User: A tryptophan on one helix stands out at this site on superoxide dismutase from Halonotius. I have a nanobody design against it, with both chains numbered sequentially.

Target: MSYELDPLPYEYDALEPHLDEQVLTWHHDTHHQGYVDGWNSAEETLAENRENHDFGSSAGAIRDVTHNSSGHILHDLFWQNMSSEGGDEPSGDLADRIAEDFGSYEAWKGEFEAAAGSASGWALLVYDTFSNQLRNVVVDNHDEGAVWGGHPVLALDVWEHSYYYDYGPNRGEFVDNFFEVVDWDEPSARYQQAVELFE

Starting nanobody: QVQLVETGGGLVQPGGSLRLSCAASGFELIILLKGWARQVPGKGLEWVSYIVSNGRTYYQDSVKGRFTISRDNAKSTVYLQMNSLKPEDTAVYYCATAQLDLETGGLSHSWGQGTQVTVSS

Predicted starting complex, target first:
């Protein structure tokens, strides 16, 4: 079975003026598709190597699975936690837990923005199933800095190709605009799933 | 590869004006940003102003209201009109672009050789 790129959950121009239609087109149709293709190619190589009992290229293919599957998964999360109806602050159980674990929404957001400013790939809010608390995480590349057992709640892609078209080197303005399109229903659902399965 | 040619630098008295021009040429790459950075003596390189593809502009706080960036896409040229110049504007000014390699998703930057702007009595 091969993996496929899902369509965006909205029209390509739905996140304007915060993210231009052209960025979503390149980012989803070319870059994200590349991770799907790379994942499928690596899995095919591994299956062929197992069938032929020839593992000379398998370590490289395993690394490609890690890289490409992470790239695909993170981009899916990113698309899904934004919408044209986004913005505002979280509510309900997620909002309560953010206040509990970080002291306030403002403290969480400030810490998340610091992570976004330092990352070479992604800033995430995760539910850390080891300690049973929310945690901000920096992920460099797509697969470095992961928290083992961390369940993603909110994902923000800070690779330059995500924001340079709209903001140039002003990553801070991009991050401010991301909060205008965050669809908090999705992070809330992810949080609830994590709590129901792991607490 | 993108080639950048700056013109318009020189010596000017405080309160004077200069207009910098930068013509871009080279391979067909997707240009995401055109703009100007400067290297002030004793300081590092800093962005002065830029235009991104959607027309949004940025100005460093110290130049807002005095400098105006503009572009002519038909000529692949970006301009920086510098008015009310001050001695602290003395720097080497570099034209810069950022471009996207669509195949890899990577960005790269290209820089001109720089043009000296000196604001002095």
């Amino acid at each position: 079975m091969s993996y496929e790129l899902d369509p965006l959950p909205y029209e390509y121009d739905a996140l304007e003026p915060h993210l231009d239609e052209q960025v979503l087109t390149w980012h989803h149709d070319t870059h994200h598709q590349g991770y799907v293709d790379g994942w499928n190619s690596a899995e095919e190589t591994l299956a062929e190597n197992r069938e032929n009992h020839d593992f000379g290229s398998s370590a490289g293919a395993i690394r490609d699975v890690t890289h490409n599957s992470s790239g695909h998964i993170l981009h899916d999360l990113f698309w899904q936690n934004m919408s044209s109806e986004g913005g505002d602050e979280p509510s309900g159980d997620l909002a309560d837990r953010i206040a509990e674990d970080f002291g306030s929404y403002e403290a969480w957001k400030g810490e998340f923005e610091a992570a976004a400013g330092s990352a070479s790939g992604w800033a995430l809010l995760v539910y850390d199933t080891f300690s049973n608390q929310l945690r901000n995480v920096v992920v460099d590349n797509h697969d470095e800095g992961a928290v083992w057992g961390g369940h993603p709640v909110l994902a923000l892609d800070v690779w330059e190709h995500s924001y340079y078209y709209d903001y140039g080197p002003n990553r801070g303005e991009f991050v401010d605009n991301f909060f205008e399109v965050v669809d908090w229903d999705e992070p809330s659902a992810r949080y609830q799933q994590a709590v129901e399965l792991f607490e | 590869q993108v080639q950048l040619v700056e013109t318009g630098g020189g010596l000017v008295q405080p309160g004077g004006s200069l207009r910098l021009s930068c013509a871009a040429s080279g391979f067909e790459l997707i240009i995401l940003l055109k703009g100007w950075a400067r290297q002030v003596p004793g300081k590092g390189l800093e962005w002065v102003s830029y235009i991104v593809s959607n027309g949004r502009t940025y100005y460093q706080d110290s130049v807002k209201g005095r400098f105006t960036i503009s572009r002519d896409n038909a000529k692949s040229t970006v301009y920086l009109q510098m008015n009310s110049l001050k001695p602290e504007d003395t720097a080497v000014y570099y034209c810069a672009t950022a471009q996207l390699d669509l195949e890899t998703g990577g960005l790269s930057h290209s820089w001109g050789q720089g043009t000296q702007v000196t604001v002095s009595s």

Advisor: That is the target's Trp26, joined at the site by His161, Tyr164, Tyr165 and Tyr167. All structures and binding outcomes here are computed, with no experiment behind them. Mutations are in the nanobody, and the residues they touch belong to the target. Each mutant is compared with the template, the best design so far.

User: Leu32 in CDR1 touches Trp26 and Tyr165, and Leu100 in CDR3 touches Trp26. Is Leu32 to His with Leu100 to Lys a gain, a loss or neutral?

Advisor: A large predicted loss. No reliable binding pose emerges, perhaps because polar groups suit this aromatic patch poorly.

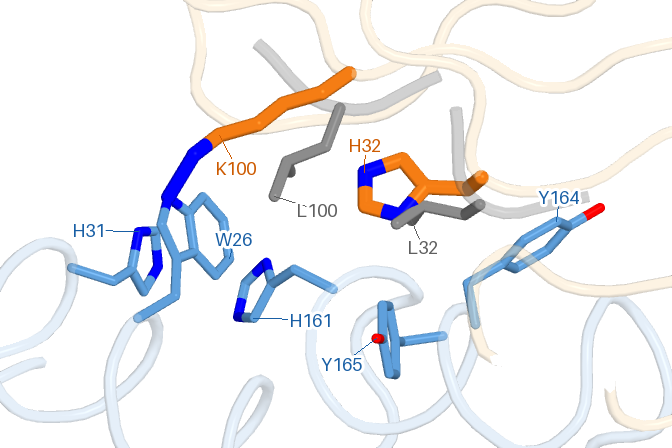
Leu32 to His and Leu100 to Lys near Trp26 and Tyr165, with old side chains gray, new ones orange and target residues blue. Throughout, dashed lines are the polar contacts of just the one model drawn; some don't hold up in repeat predictions, and the text doesn't count them.

User: Tyr50 in CDR2 hydrogen-bonds to Tyr167's backbone and touches Pro169. In CDR3, Leu102 meets Trp26 and Thr30, while Leu107 meets Glu160, His161 and Tyr164. How would you classify Tyr50 to Gln, Leu102 to Tyr and Leu107 to Arg together?

Advisor: Strongly affinity-reducing, by prediction. The nanobody has no convincing placement, and any of these changes could be responsible.

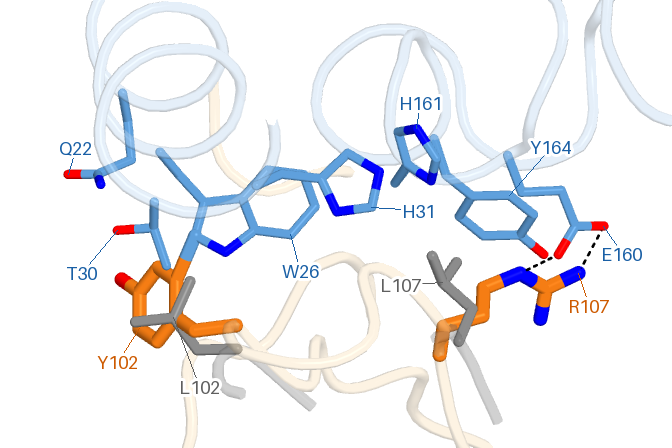
Leu107 to Arg and Leu102 to Tyr near Trp26, His161 and Tyr164.

User: Suppose we make Leu32 to Ala, Leu102 to Thr and Leu107 to Ser, shrinking leucines that touch Trp26 or Tyr164. What happens?

Advisor: Predicted binding weakens sharply, with no dependable pose. Too little hydrocarbon probably remains to cover the rings.

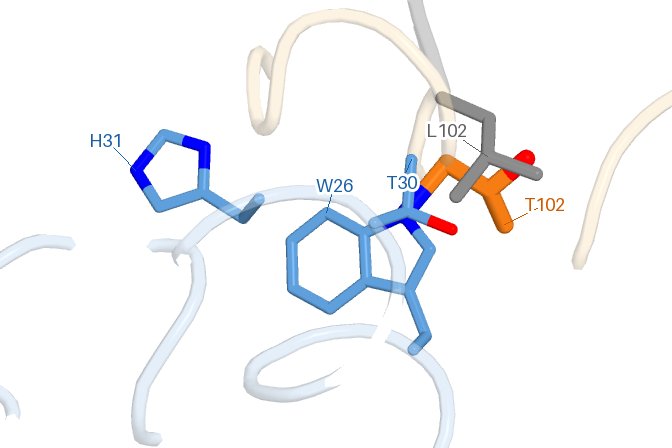
Leu102 to Thr beside Trp26, Thr30 and His31.

User: Ser53 in CDR2, like Leu32, rests against Tyr165, and Tyr50 binds Tyr167's backbone. Should I worry about Leu32 to Ala, Tyr50 to Ser and Ser53 to Arg?

Advisor: Yes, binding is predicted to worsen greatly. The pose is uncertain, possibly from lost packing combined with crowding by arginine.

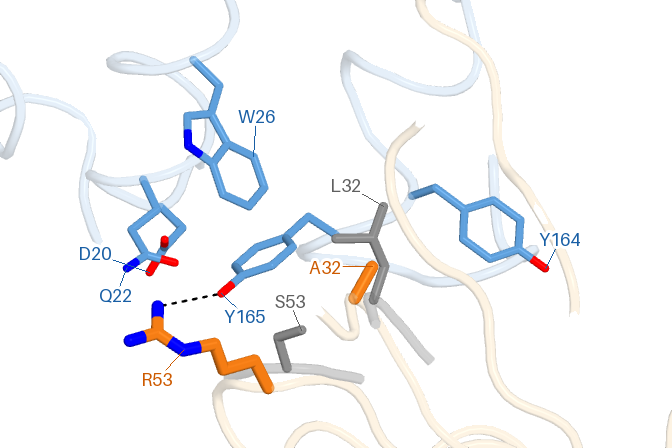
Leu32 to Ala and Ser53 to Arg near Trp26 and Tyr165.

User: Do Leu32 to Val and Leu100 to Ser, both at Trp26, plus Leu107 to Ile at His161 and Tyr164, push affinity up or down?

Advisor: Neither, the prediction suggests, so the template stays. Val32 keeps Tyr165, Ile107 keeps Glu160 and Tyr164, and Ser100 has no lasting contact. A new hydrogen bond from the binder's Gly105 backbone to His31 may help offset the lost packing.

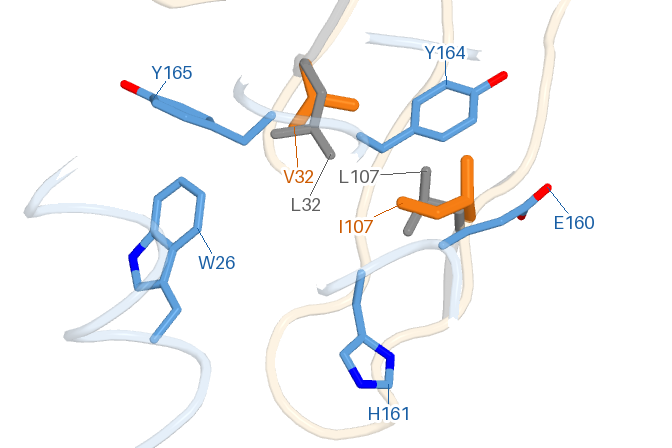
Leu107 to Ile and Leu32 to Val near Tyr164 and Tyr165.

User: Arg56 in CDR2 lies against Tyr167, Ser53 against Tyr165, and Leu102 against Trp26. Gain, loss or neutral for Ser53 to Tyr, Arg56 to Met and Leu102 to Trp?

Advisor: A predicted loss. The complex cannot be placed reliably, and the added rings may be too bulky.

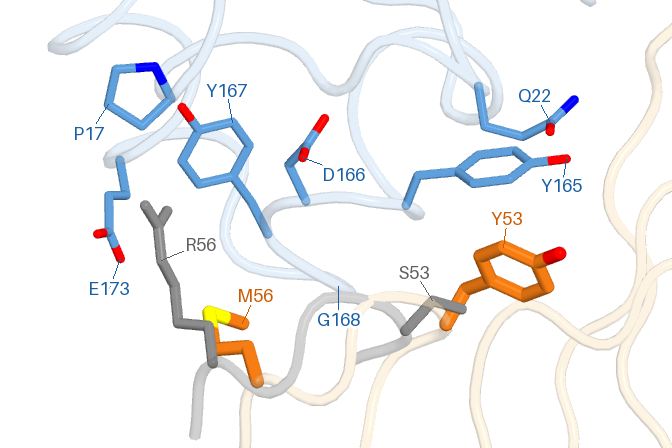
Arg56 to Met and Ser53 to Tyr near Tyr165 and Tyr167.

User: How do you classify Tyr50 to Ala, at Tyr167 and Pro169, with Leu107 to Arg, at Glu160, His161 and Tyr164?

Advisor: Strongly affinity-reducing in the model, with no settled pose. Arginine could in principle pair with Glu160, but any such benefit apparently falls short of the lost packing and hydrogen bond.

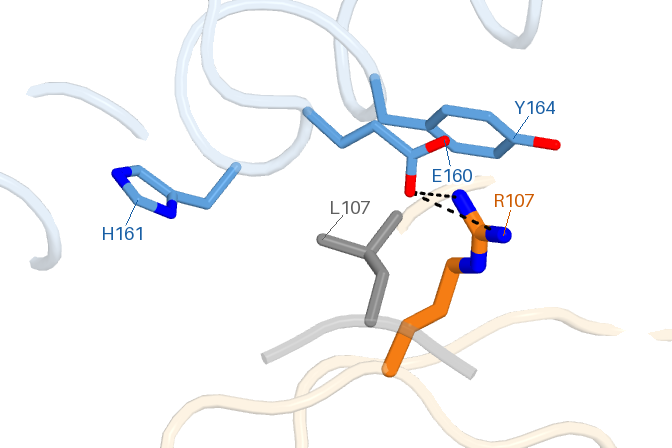
Leu107 to Arg beside Glu160, His161 and Tyr164.

User: Suppose we introduce Tyr50 to Leu, at Tyr167 and Pro169, and Ser53 to Lys, at Tyr165?

Advisor: Binding is expected to weaken greatly, and no credible pose appears. Leucine lacks tyrosine's hydroxyl and flat ring, though the lysine could also be at fault.

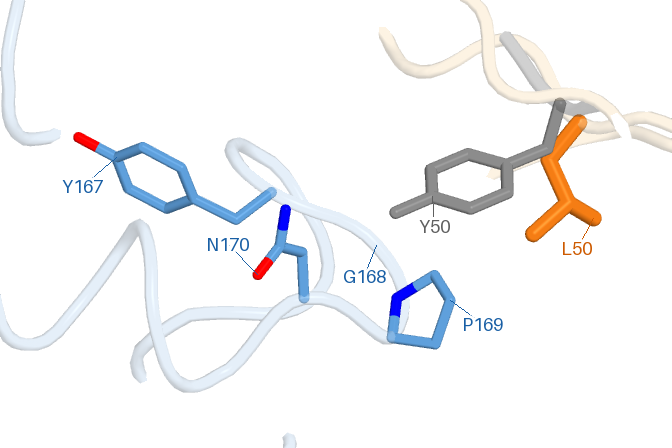
Tyr50 to Leu near Tyr167 and Pro169.

User: Ile30 in CDR1 touches Trp26, while Tyr50 and Arg56 contact Tyr167. Might Ile30 to Leu, Tyr50 to Ser and Arg56 to Tyr wreck binding?

Advisor: Yes, the prediction is far worse, without a trustworthy pose. A tyrosine at 56 seemingly cannot stand in for the one at 50.

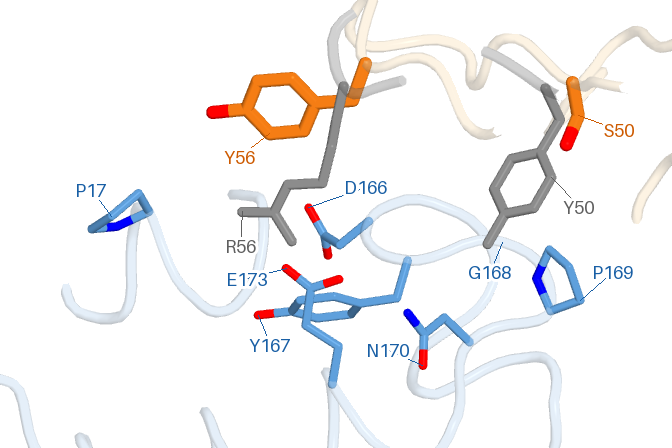
Arg56 to Tyr and Tyr50 to Ser near Tyr167 and Pro169.

User: Up or down for Ile30 to Phe, at Trp26, with Leu107 to Val, at Glu160, His161 and Tyr164?

Advisor: Up, by prediction, and this mutant becomes the template. Val107 retains those partners, while Phe30 makes no consistent contact. The binder's Tyr50 gains packing with Gly168 and its His109 with Tyr164, though Leu32 leaves Trp26 and other contacts lapse. The nanobody may sit differently, but the contacts don't clearly explain the gain.

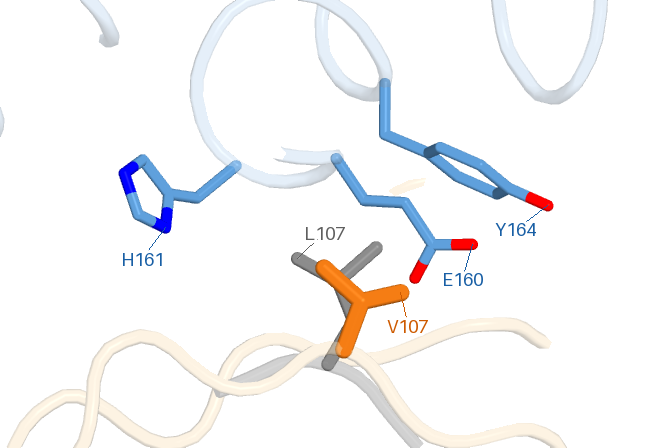
Leu107 to Val beside Glu160, His161 and Tyr164.

User: Leu32 now touches Tyr164 and Tyr165, and Arg56 hydrogen-bonds to the backbones of Pro17 and Asp166. Tyr58 in CDR2 also bonds to Asp166's backbone and touches Tyr167 and Glu173. How would you label Leu32 to Val, Arg56 to Leu and Tyr58 to Lys?

Advisor: A large predicted loss, with the pose unresolved. Val32 appeared in a neutral mutant, so I suspect the CDR2 changes more.

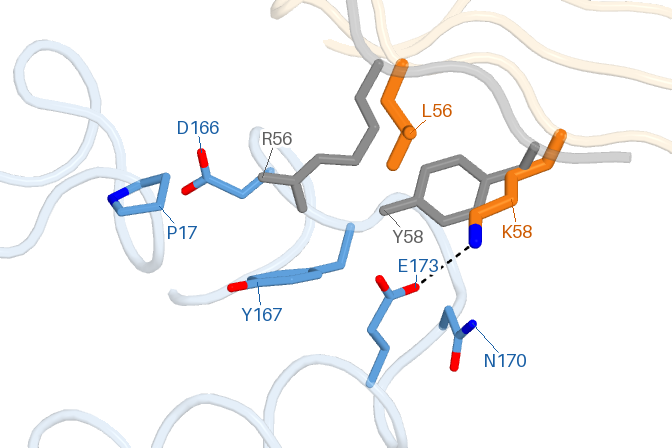
Tyr58 to Lys and Arg56 to Leu near Asp166, Tyr167 and Glu173.

User: Asn54 in CDR2 hydrogen-bonds to Asp166, and Arg56 to the Pro17 and Asp166 backbones. How do you classify Asn54 to Lys with Arg56 to Lys?

Advisor: Affinity-enhancing in the model, and both enter the template. Lys54 forms salt bridges with Glu16 and Asp20 and touches Tyr165, while Lys56 pairs with Glu173. Flexible, positive side chains probably suit this acidic edge.

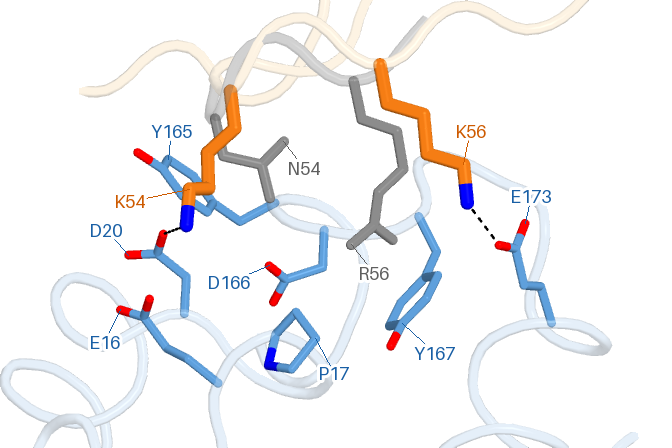
Asn54 to Lys and Arg56 to Lys near Glu16, Asp20 and Glu173.

User: Ile31 in CDR1 just grazes Tyr165, and Val107 sits against Glu160, His161 and Tyr164. What would Ile31 to Tyr with Val107 to His do?

Advisor: Predicted binding falls steeply, leaving no reliable pose. Histidine may be too polar for that spot, though the tyrosine's role cannot be separated.

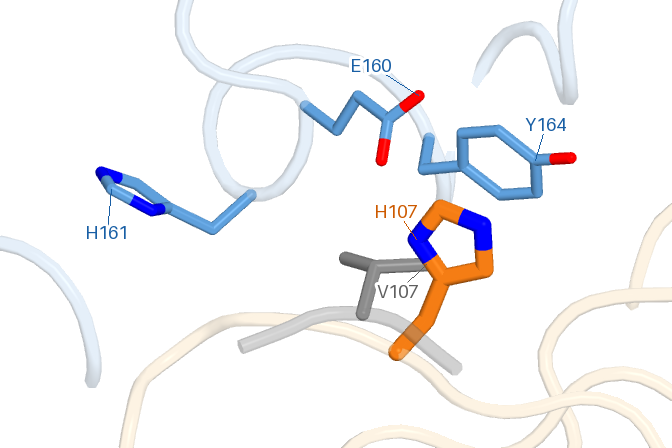
Val107 to His beside Glu160, His161 and Tyr164.

User: Leu32 contacts Tyr164 and Tyr165, while Tyr58 touches Tyr167 and hydrogen-bonds to Glu173. Should Leu32 to Gly with Tyr58 to Leu worry me?

Advisor: Yes, binding is expected to be much worse, and the placement is doubtful. Losing a whole side chain and a hydrogen-bonding ring probably strips too much from the target's tyrosines.

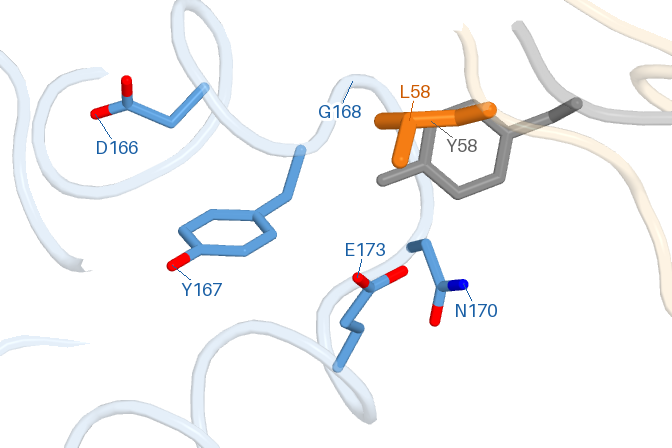
Tyr58 to Leu near Tyr167 and Glu173.

User: Leu29 in CDR1 has no stable contact. Leu102 packs against Trp26 and bonds to it through its backbone, and CDR3's Gly105 backbone bonds to His161. Up or down for Leu29 to Gly, Leu102 to Ile and Gly105 to Leu?

Advisor: Up, as predicted, and all join the template. Leu105 keeps the backbone bond and nestles against Trp26, His27, His31 and His161. Ile102 retains only the packing, and Gly29 stays uninvolved. The binder's Phe30 reaches Trp26 and its His109 bonds to Glu160, while Lys54 loses Glu16. Leu105 filling space among the rings is the likeliest cause, though it is never tested alone.

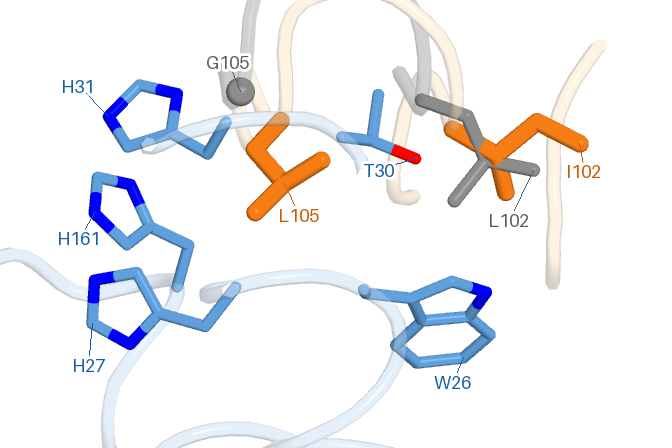
Gly105 to Leu and Leu102 to Ile near Trp26, His31 and His161.

User: Leu32 touches Tyr164 and Tyr165, Tyr58 touches Tyr167 and bonds to Asp166's backbone, and Val107 meets Glu160 and His161. Gain, loss or neutral for Leu32 to Pro, Tyr58 to Met and Val107 to Ile?

Advisor: A large predicted loss. Pro32 keeps only Tyr165, Met58 merely brushes Asn170 and Glu173, and Ile107 shifts to Tyr164. The hydrogen bonds from the binder's positions 58 and 109 disappear, probably outweighing its new Ser53 bond to Tyr165.

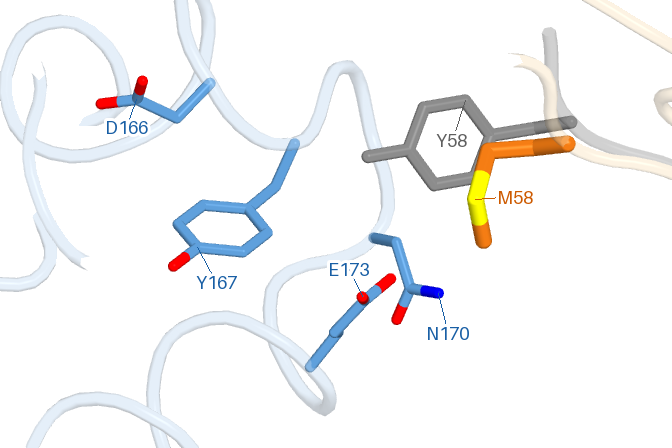
Tyr58 to Met near Asp166, Tyr167, Asn170 and Glu173.

User: Which design is best overall?

Advisor: The current template, predicted to bind far better than the start, with moderate confidence in its interface.

Final nanobody: QVQLVETGGGLVQPGGSLRLSCAASGFEGFILLKGWARQVPGKGLEWVSYIVSKGKTYYQDSVKGRFTISRDNAKSTVYLQMNSLKPEDTAVYYCATAQLDIETLGVSHSWGQGTQVTVSS

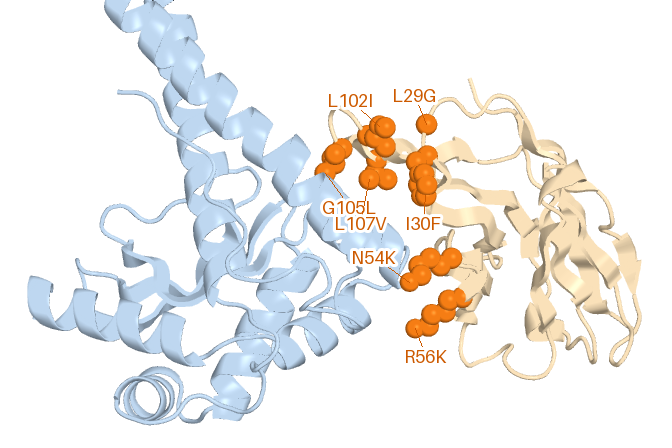
The final complex, with the target pale blue, the binder pale orange and side chains that differ from the start as orange spheres.

User: What does this target want from a binder?

Advisor: The predictions favor hydrophobic cover for its rings. The binder's Phe30, Leu100, Ile102 and Leu105 surround Trp26, with Leu105 also reaching the histidines. Leu32 covers Tyr164 and Tyr165, compact Val107 meets His161, and His109 bonds to Glu160.

They also favor tyrosines at binder positions 50 and 58, bonding to the backbone of Tyr167 and Asp166, and lysines at 54 and 56, facing Asp20 and Glu173.

Avoid replacing either tyrosine, putting polar groups at 107, adding bulk at 53, or cutting 32 down to alanine or glycine. Every such mutant is predicted to bind worse, although each carries other mutations that may share the blame.